# Fitting a nanobody to the helices of a TfoX domain

A tyrosine stands out on the helical face of a bacterial TfoX N-terminal domain-containing protein, its aromatic ring sharing the site with leucines and many charged side chains. This protein is our target, and the binder is a 113-residue nanobody. All structures and outcomes here are computed, and only experiments could confirm them.

Target: MAYSEDIATHIRQALAHLPDVEEKKMFGGLAFMVNNKMCMTANANRMMCRIDPALHEEALQREGCTTVVMKGREYRGYVYIHADSLKTPADFDYWVSLAVDFNEKIKDA

Starting nanobody: DVQLVESGGGLVQPGGSLRLSCAASESISSINVLAWYRQGPGEQRELVAVIVRSGSTNYADSVKGRFTISRDNAKNMVYLLMSNLRPEDTAVYYCNRASRDPWGQGTQVTVSS

Here is the predicted structure of the unmutated complex.
């Protein structure tokens, strides 16, 4: 199991202002749990984000974004963003905003 | 709860421009995701444009290059500037916090000769 330390460091910094952030090894990388729910994951060459399923199709139109597929099944609301599309702070901030927003929406569920 | 009220719709000719406004009842500076949606006759509501807290944006392919979403945190306003309008852009337009109930009444945009 390997994950990009650069991606992990960036996620960690972006979530630093939030309470109740826990890091766990899962999903083939380092998962950032917020409010005890998966929020973002650093992988070797990509980042996974859990976003509102209602935003899924729009998110796919952004370069480097693909649907998470496990055992042939697509997971709406879960996306991978390739590292090549995470070059600027603004690139990260977009995905962090979507992931944190959804996490807040579902935190008491 | 933040109330969002849409305005600025109207009748416009193909190729025309229109700016929609969305007034918020509270500060929007800490709101992570704001978006415009639209619903055409007999259609489901679809996402048109997204703007996040940092100012980064994303657009549906059908409007990319023609529509611009923006936010003015000082005035608690979100805008949608629509250019080169087409008949298929005819819809009720809604401003929302990423599909959260309740929805506003929307503002009608009609593109017709």
């Amino acid at each position: 199991m390997a994950y990009s330390e650069d991606i992990a460091t960036h996620i960690r910094q972006a979530l630093a202002h939030l309470p109740d952030v826990e890091e766990k090894k899962m999903f083939g990388g380092l998962a950032f749990m917020v409010n005890n729910k998966m929020c973002m994951t650093a992988n070797a060459n990509r980042m996974m984000c859990r976003i509102d399923p209602a935003l899924h199709e729009e998110a796919l139109q952004r370069e480097g974004c693909t649907t998470v597929v496990m055992k042939g099944r697509e997971y709406r609301g879960y996306v991978y963003i390739h590292a090549d599309s995470l070059k600027t702070p603004a690139d990260f901030d977009y995905w962090v905003s979507l992931a944190v927003d959804f996490n807040e929406k579902i935190k008491d569920a | 709860d933040v109330q969002l009220v849409e305005s600025g719709g109207g009748l416009v000719q193909p190729g025309g421009s229109l700016r929609l406004s969305c007034a918020a009842s509270e500060s929007i500076s800490s709101i992570n995701v704001l978006a415009w949606y639209r619903q055409g006759p007999g259609e489901q509501r679809e996402l048109v444009a997204v703007i996040v807290r940092s100012g980064s944006t994303n657009y549906a392919d059908s409007v990319k290059g023609r529509f611009t979403i923006s936010r003015d945190n000082a005035k608690n306003m979100v805008y949608l500037l629509m250019s080169n309008l087409r008949p298929e852009d005819t819809a009720v337009y809604y401003c929302n916090r990423a599909s959260r109930d309740p929805w506003g009444q929307g503002t009608q945009v009609t593109v017709s000769s």

Numbering runs sequentially along each chain, without an antibody scheme. The tyrosine is the target's Y94. At the start, the binder's CDR2 loop covers it, CDR1 meets the target's L98 and D101, and CDR3 reaches D101 and K105. Each variant changes the incumbent, the best design so far, and is compared with it.

## The CDR2 and CDR1 contacts

What does N58Q do in CDR2?

Result: It scores above the starting design and becomes the incumbent. The binder's asparagine hydrogen-bonds to the backbone of target E58. Glutamine, one carbon longer, bonds to target R62 instead while still resting against E58 and Y94. The extra reach probably suits this partner.

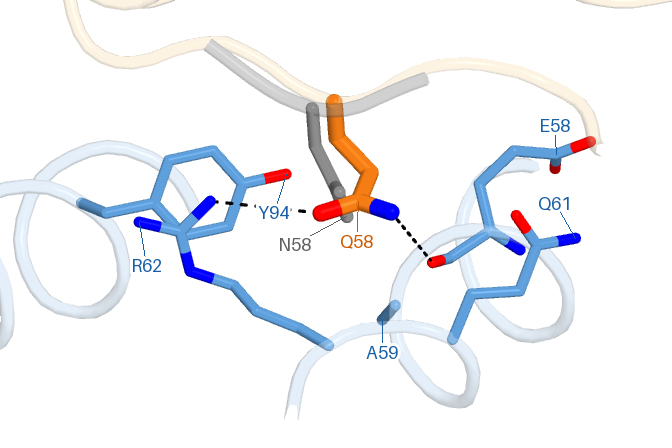
N58Q near target E58, R62 and Y94, with the old side chain gray, the new one orange and target residues blue. The close-ups each come from a single predicted structure, whose polar contacts are dashed; the discussion ignores those that don't recur across predictions.

How does S29L+N32Y+S54G fare?

Result: The variant scores above the incumbent and replaces it. Binder Y32 hydrogen-bonds to target H17 and lies against S97 and V100, where asparagine touched S97 and D101. Binder G54 keeps a hydrogen bond to target D93, now through its backbone, and position 29 has no lasting contact either way. The tyrosine is a plausible contributor, but credit cannot be divided.

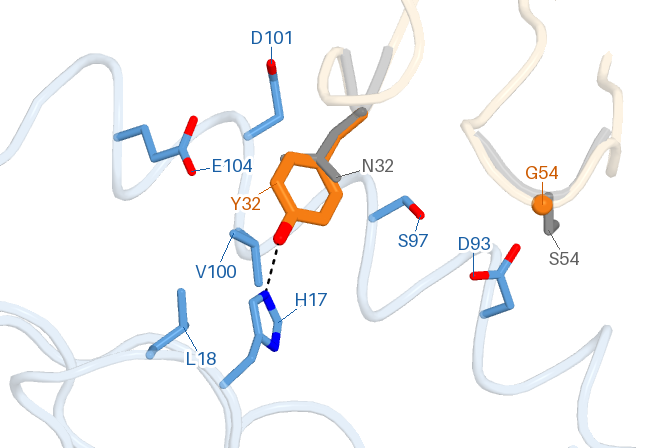
N32Y and S54G with target H17, D93, S97 and V100.

What happens with V33E in CDR1?

Result: It scores far below the incumbent. The binder's valine nestles against target L98 and D101, whereas the variant has no reliably modelled placement. A carboxylate between a leucine and another acid would likely be both poorly hydrated and repelled.

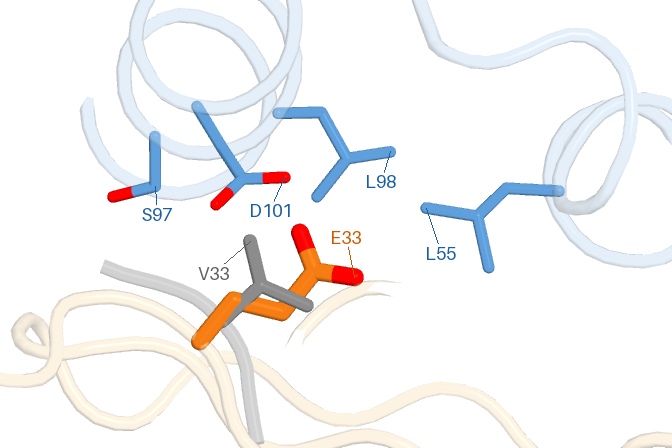
V33E laid onto the earlier pose, near target L98 and D101.

## Across CDR2 and CDR3

What about Q58H+A98L+R100W?

Result: This combination lands far below the incumbent, with no dependable pose. It removes binder Q58's hydrogen bond to target R62 and binder R100's salt bridge to target D101. It also enlarges binder A98, whose backbone bonds to target K105. Any of these could be responsible.

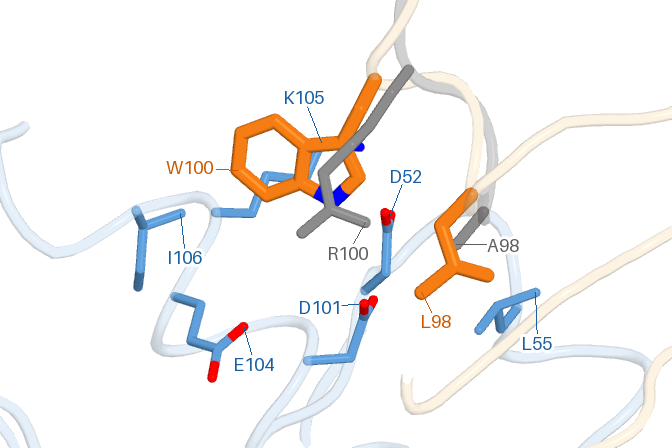
A98L and R100W laid onto the earlier pose, near target L55, D101 and K105.

How does G55P affect CDR2?

Result: The score falls far below the incumbent's, and the binder's placement becomes uncertain. The glycine only grazes target D93, so lost contacts explain little. Proline may forbid a backbone shape that the loop needs.

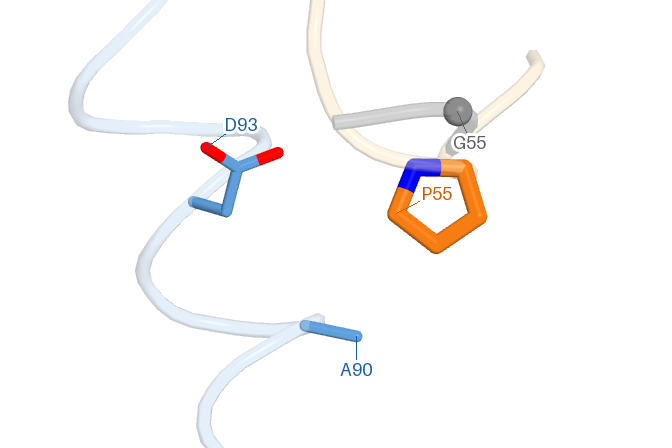
G55P laid onto the earlier pose, near target A90 and D93.

What does S99Q do in CDR3?

Result: It scores far below the incumbent. The binder's serine bonds through its backbone to target K105. With glutamine the nanobody adopts a different pose, and the residue merely brushes target R62, A90 and Y94. The longer side chain may not fit the original arrangement.

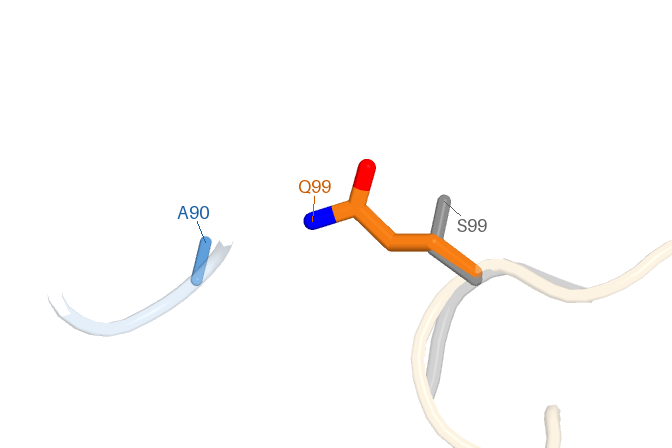
S99Q near target A90, with the old binder laid onto the new pose.

And V52K in CDR2?

Result: This variant ends up far below the incumbent, without a trustworthy pose. The binder's valine sits against target Y94 and S97. Lysine probably brings too much length and charge to a snug spot beside the ring.

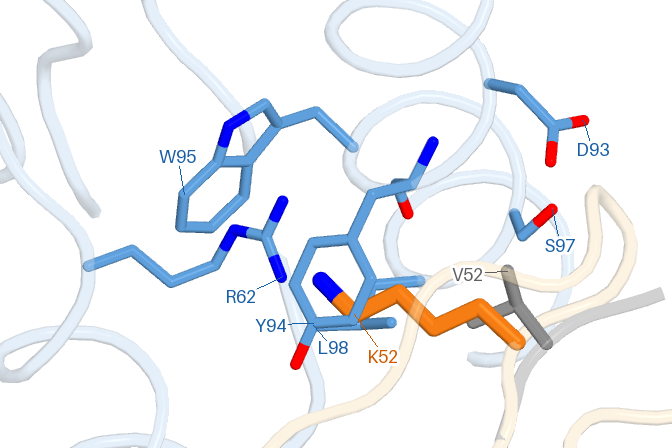
V52K laid onto the earlier pose, near target Y94 and S97.

## Around the target's H17, D93 and S97

How does Y32H+Q58W compare?

Result: It scores below the incumbent. Binder H32 still touches target S97 and V100 but lacks the hydrogen bond to H17. Binder W58 lies against target E58, Q61 and Y94 but loses the bond to R62. Surface contact apparently fails to make up for the missing bonds, though neither change is isolated.

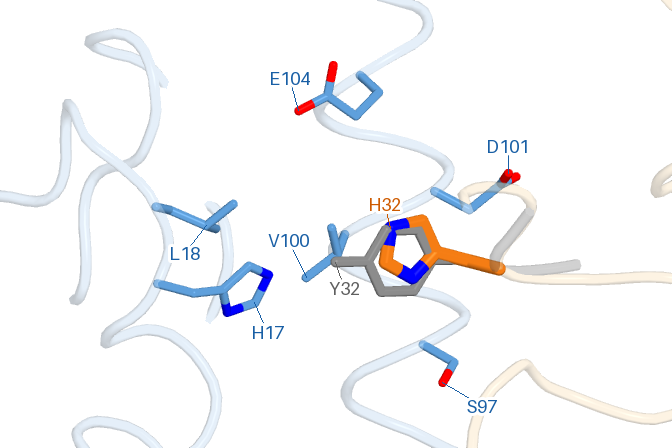
Y32H with target H17, S97 and V100.

What does Y32F do?

Result: The variant scores far below the incumbent and cannot be placed with confidence. Phenylalanine keeps the ring and drops only the hydroxyl. That points to the polar tip, the likely partner of target H17, as important when a ring occupies this position.

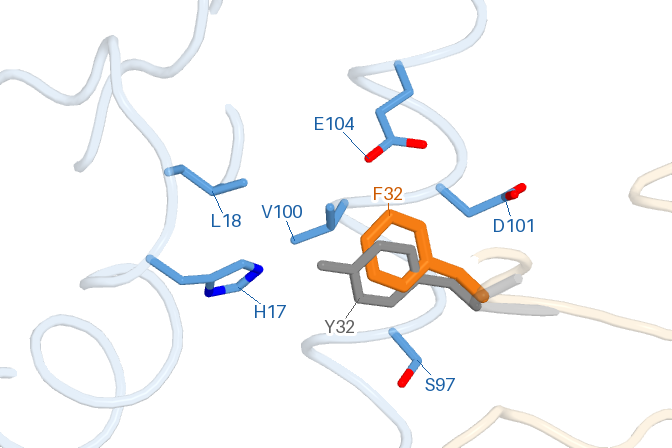
Y32F laid onto the earlier pose, near target H17, S97 and V100.

What comes of G54R?

Result: It scores level with the incumbent, so glycine stays. The binder's backbone hydrogen bond to target D93 gives way to side-chain contact and a salt bridge with the same residue. An ion pair pays a price in lost hydration and flexibility, which may cancel its benefit.

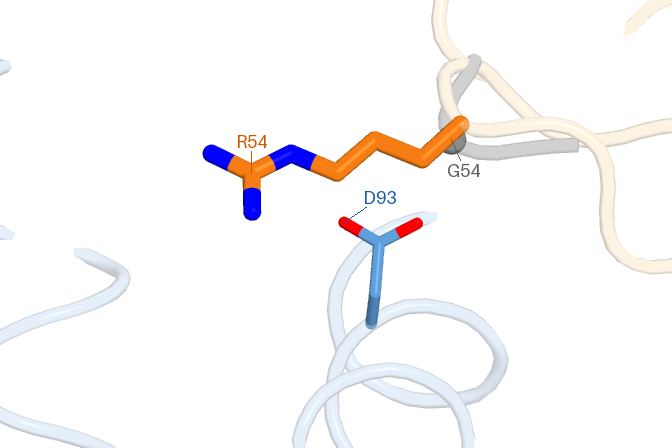
G54R beside target D93.

How does V33P fare?

Result: It falls far below the incumbent, with no convincing pose to replace valine's contacts with target L98 and D101. Proline is uncharged, so repulsion cannot explain this loss. Valine's shape and ordinary backbone probably matter too.

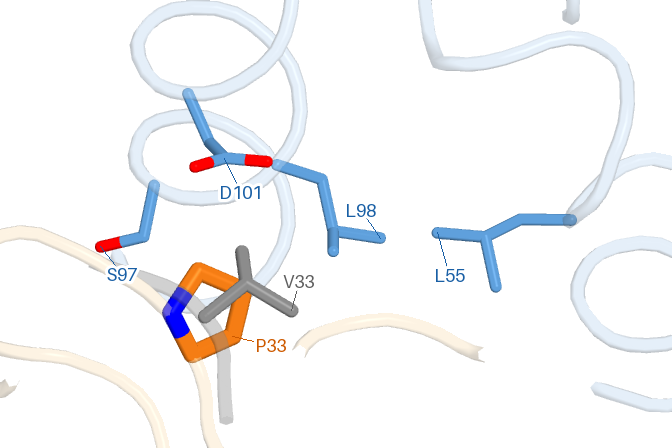
V33P near target L98 and D101.

What about Y32K?

Result: Lysine scores far below the incumbent, leaving the pose unresolved. Tyrosine's bond to target H17 and its contacts with S97 and V100 have no clear replacement. Although the target has acids nearby, a flexible, charged chain seems ill suited to this spot.

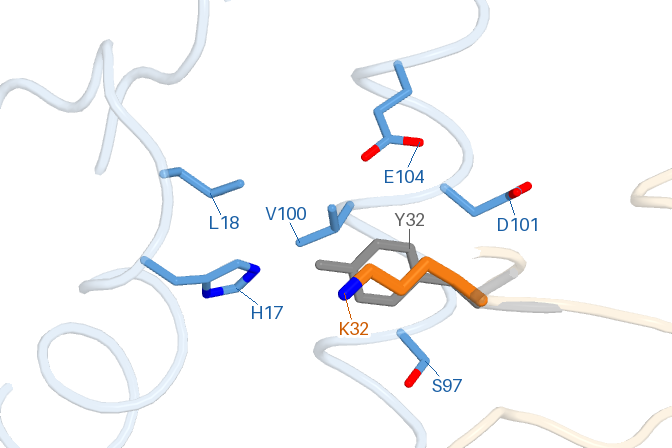
Y32K laid onto the earlier pose, near target H17, V100, D101 and E104.

## Where CDR3 and CDR1 meet the target

What does S99T do?

Result: It scores above the incumbent and is carried forward. The binder's threonine keeps the backbone bond to target K105, adds hydrogen bonds to D52 and K105, and rests against D52. Binder V33 also gains contact with target S97. Unlike glutamine, threonine stays short, and its methyl may help orient the hydroxyl.

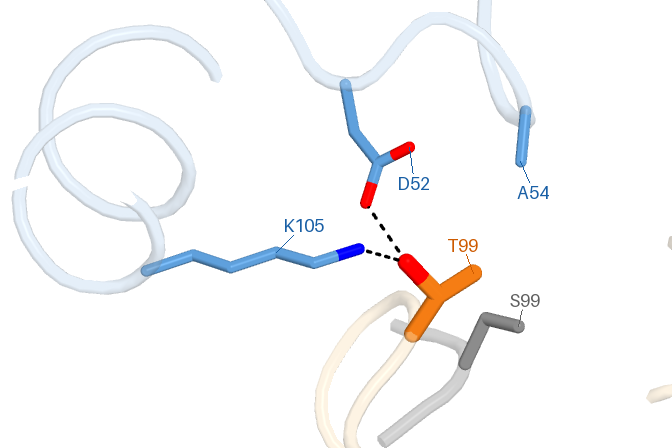
S99T with target D52, A54 and K105.

How does Y32Q compare?

Result: The two score about the same, and tyrosine stays. Glutamine hydrogen-bonds to target S97 instead of H17, keeps the contacts with S97, V100 and D101, and loses E104. Binder V33 also lets go of target S97. The H17 bond thus seems replaceable if a neutral side chain finds another partner.

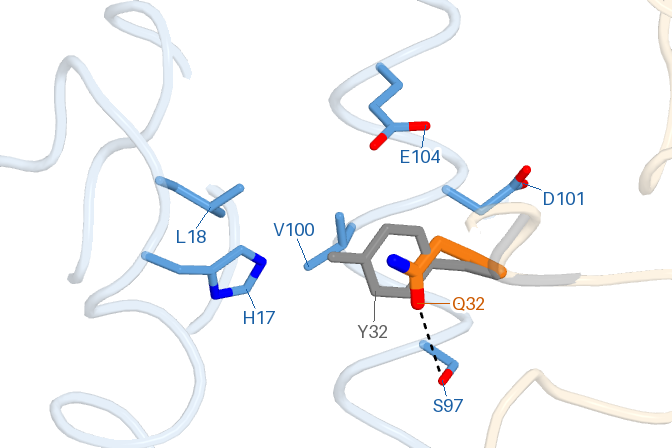
Y32Q with target H17, S97, V100 and D101.

## CDR2 and the surrounding contacts

What happens with V52T+Q58S+A98L?

Result: The trio scores below the incumbent. Binder T52 retains target Y94 and S97 and bonds to D93, binder L98 settles against target L55, and binder S56 bonds to target A90 and D93. However, binder S58 keeps only target Y94, losing E58 and the bonds to Q61 and R62. The binder's L47 and K64 also lose target L55 and Q61, respectively. These losses may outweigh the gains, but no single change can be blamed.

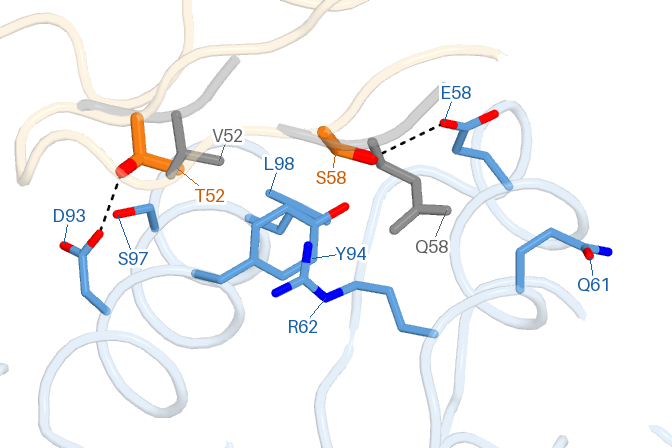
V52T and Q58S with target E58, Q61, R62, D93 and Y94.

What does Y59F do?

Result: It roughly ties the incumbent and is not kept. Either ring makes only glancing contact with target E58 and Q61, so this hydroxyl appears to contribute little.

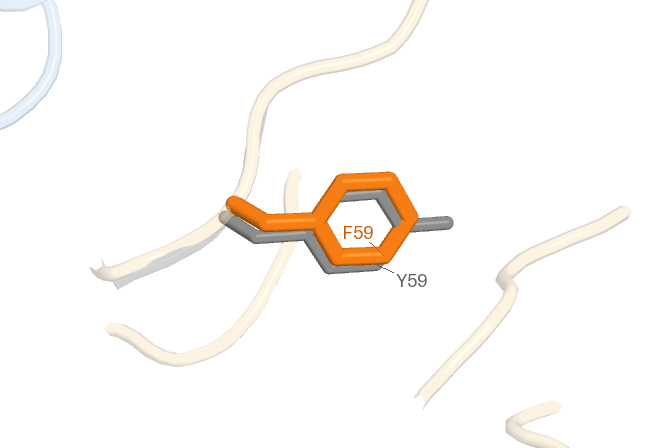
Y59F, with no target residue close enough to be drawn.

How does S56G+Y59H fare?

Result: The pair scores above the incumbent and takes its place. Binder G56 only skims target Y94, which serine leaned against, and binder H59 has no persistent target contact. Binder A60, meanwhile, gains contact with target E58. The loop may settle more comfortably, but the contacts do not clearly explain the gain or assign it to either change.

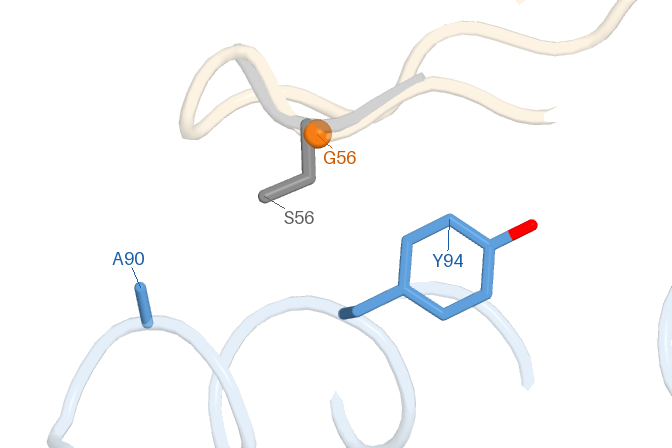
S56G near target A90 and Y94.

What about V33E+G54L+R100T?

Result: It scores far below the incumbent, with no credible pose. The changes hit binder V33 against target L98 and D101, binder G54 at target D93, and binder R100's salt bridge to D101. V33E alone was already very costly in an earlier incumbent, so little can be learned about the other two.

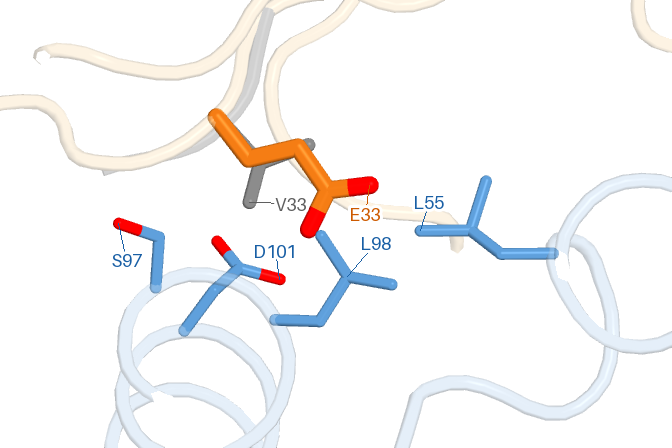
V33E laid onto the earlier pose, near target L98 and D101.

## The whole interface

The best design carries S29L+N32Y+S54G+S56G+N58Q+Y59H+S99T. It scores far above the start, and its interface is predicted with confidence.

Final nanobody: DVQLVESGGGLVQPGGSLRLSCAASESILSIYVLAWYRQGPGEQRELVAVIVRGGGTQHADSVKGRFTISRDNAKNMVYLLMSNLRPEDTAVYYCNRATRDPWGQGTQVTVSS

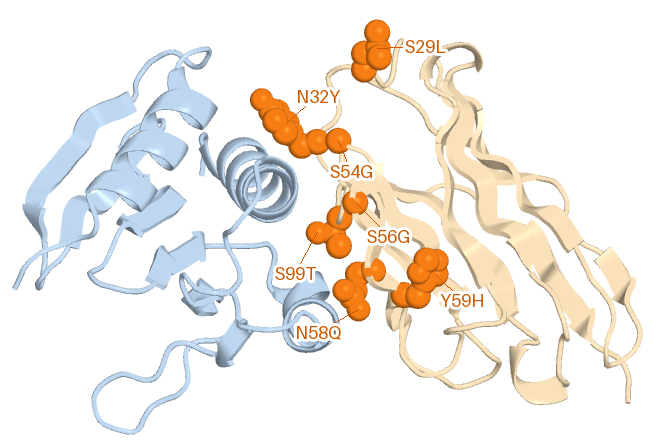
The final complex, with the target pale blue, the binder pale orange and side chains that differ from the start as orange spheres.

The predictions favor compact, nonpolar side chains at the center: binder V33 against target L98 and D101, and V52 against target Y94 and S97. Binder L47 adds contact with target L55 and E58.

Around them, the predictions favor neutral hydrogen-bonding groups of suitable length. Binder position 32 takes tyrosine for target H17, or glutamine for S97. Position 58 does best with glutamine beside target E58 and R62, although its hydrogen bond to R62 is absent from the final model. Position 99 prefers threonine for target D52 and K105.

The binder's backbone also contributes, bonding from G54 to target D93 and from T57 to target R62. Its R100 and R97 form salt bridges with target D101 and E104, respectively, though neither arginine is tested alone.

The changes to avoid, by these predictions, are glutamate or proline at binder position 33, lysine at 32 or 52, phenylalanine at 32, proline at 55 and glutamine at 99. This acid-rich face seems to want a close fit and well-placed hydrogen bonds more than added positive charge.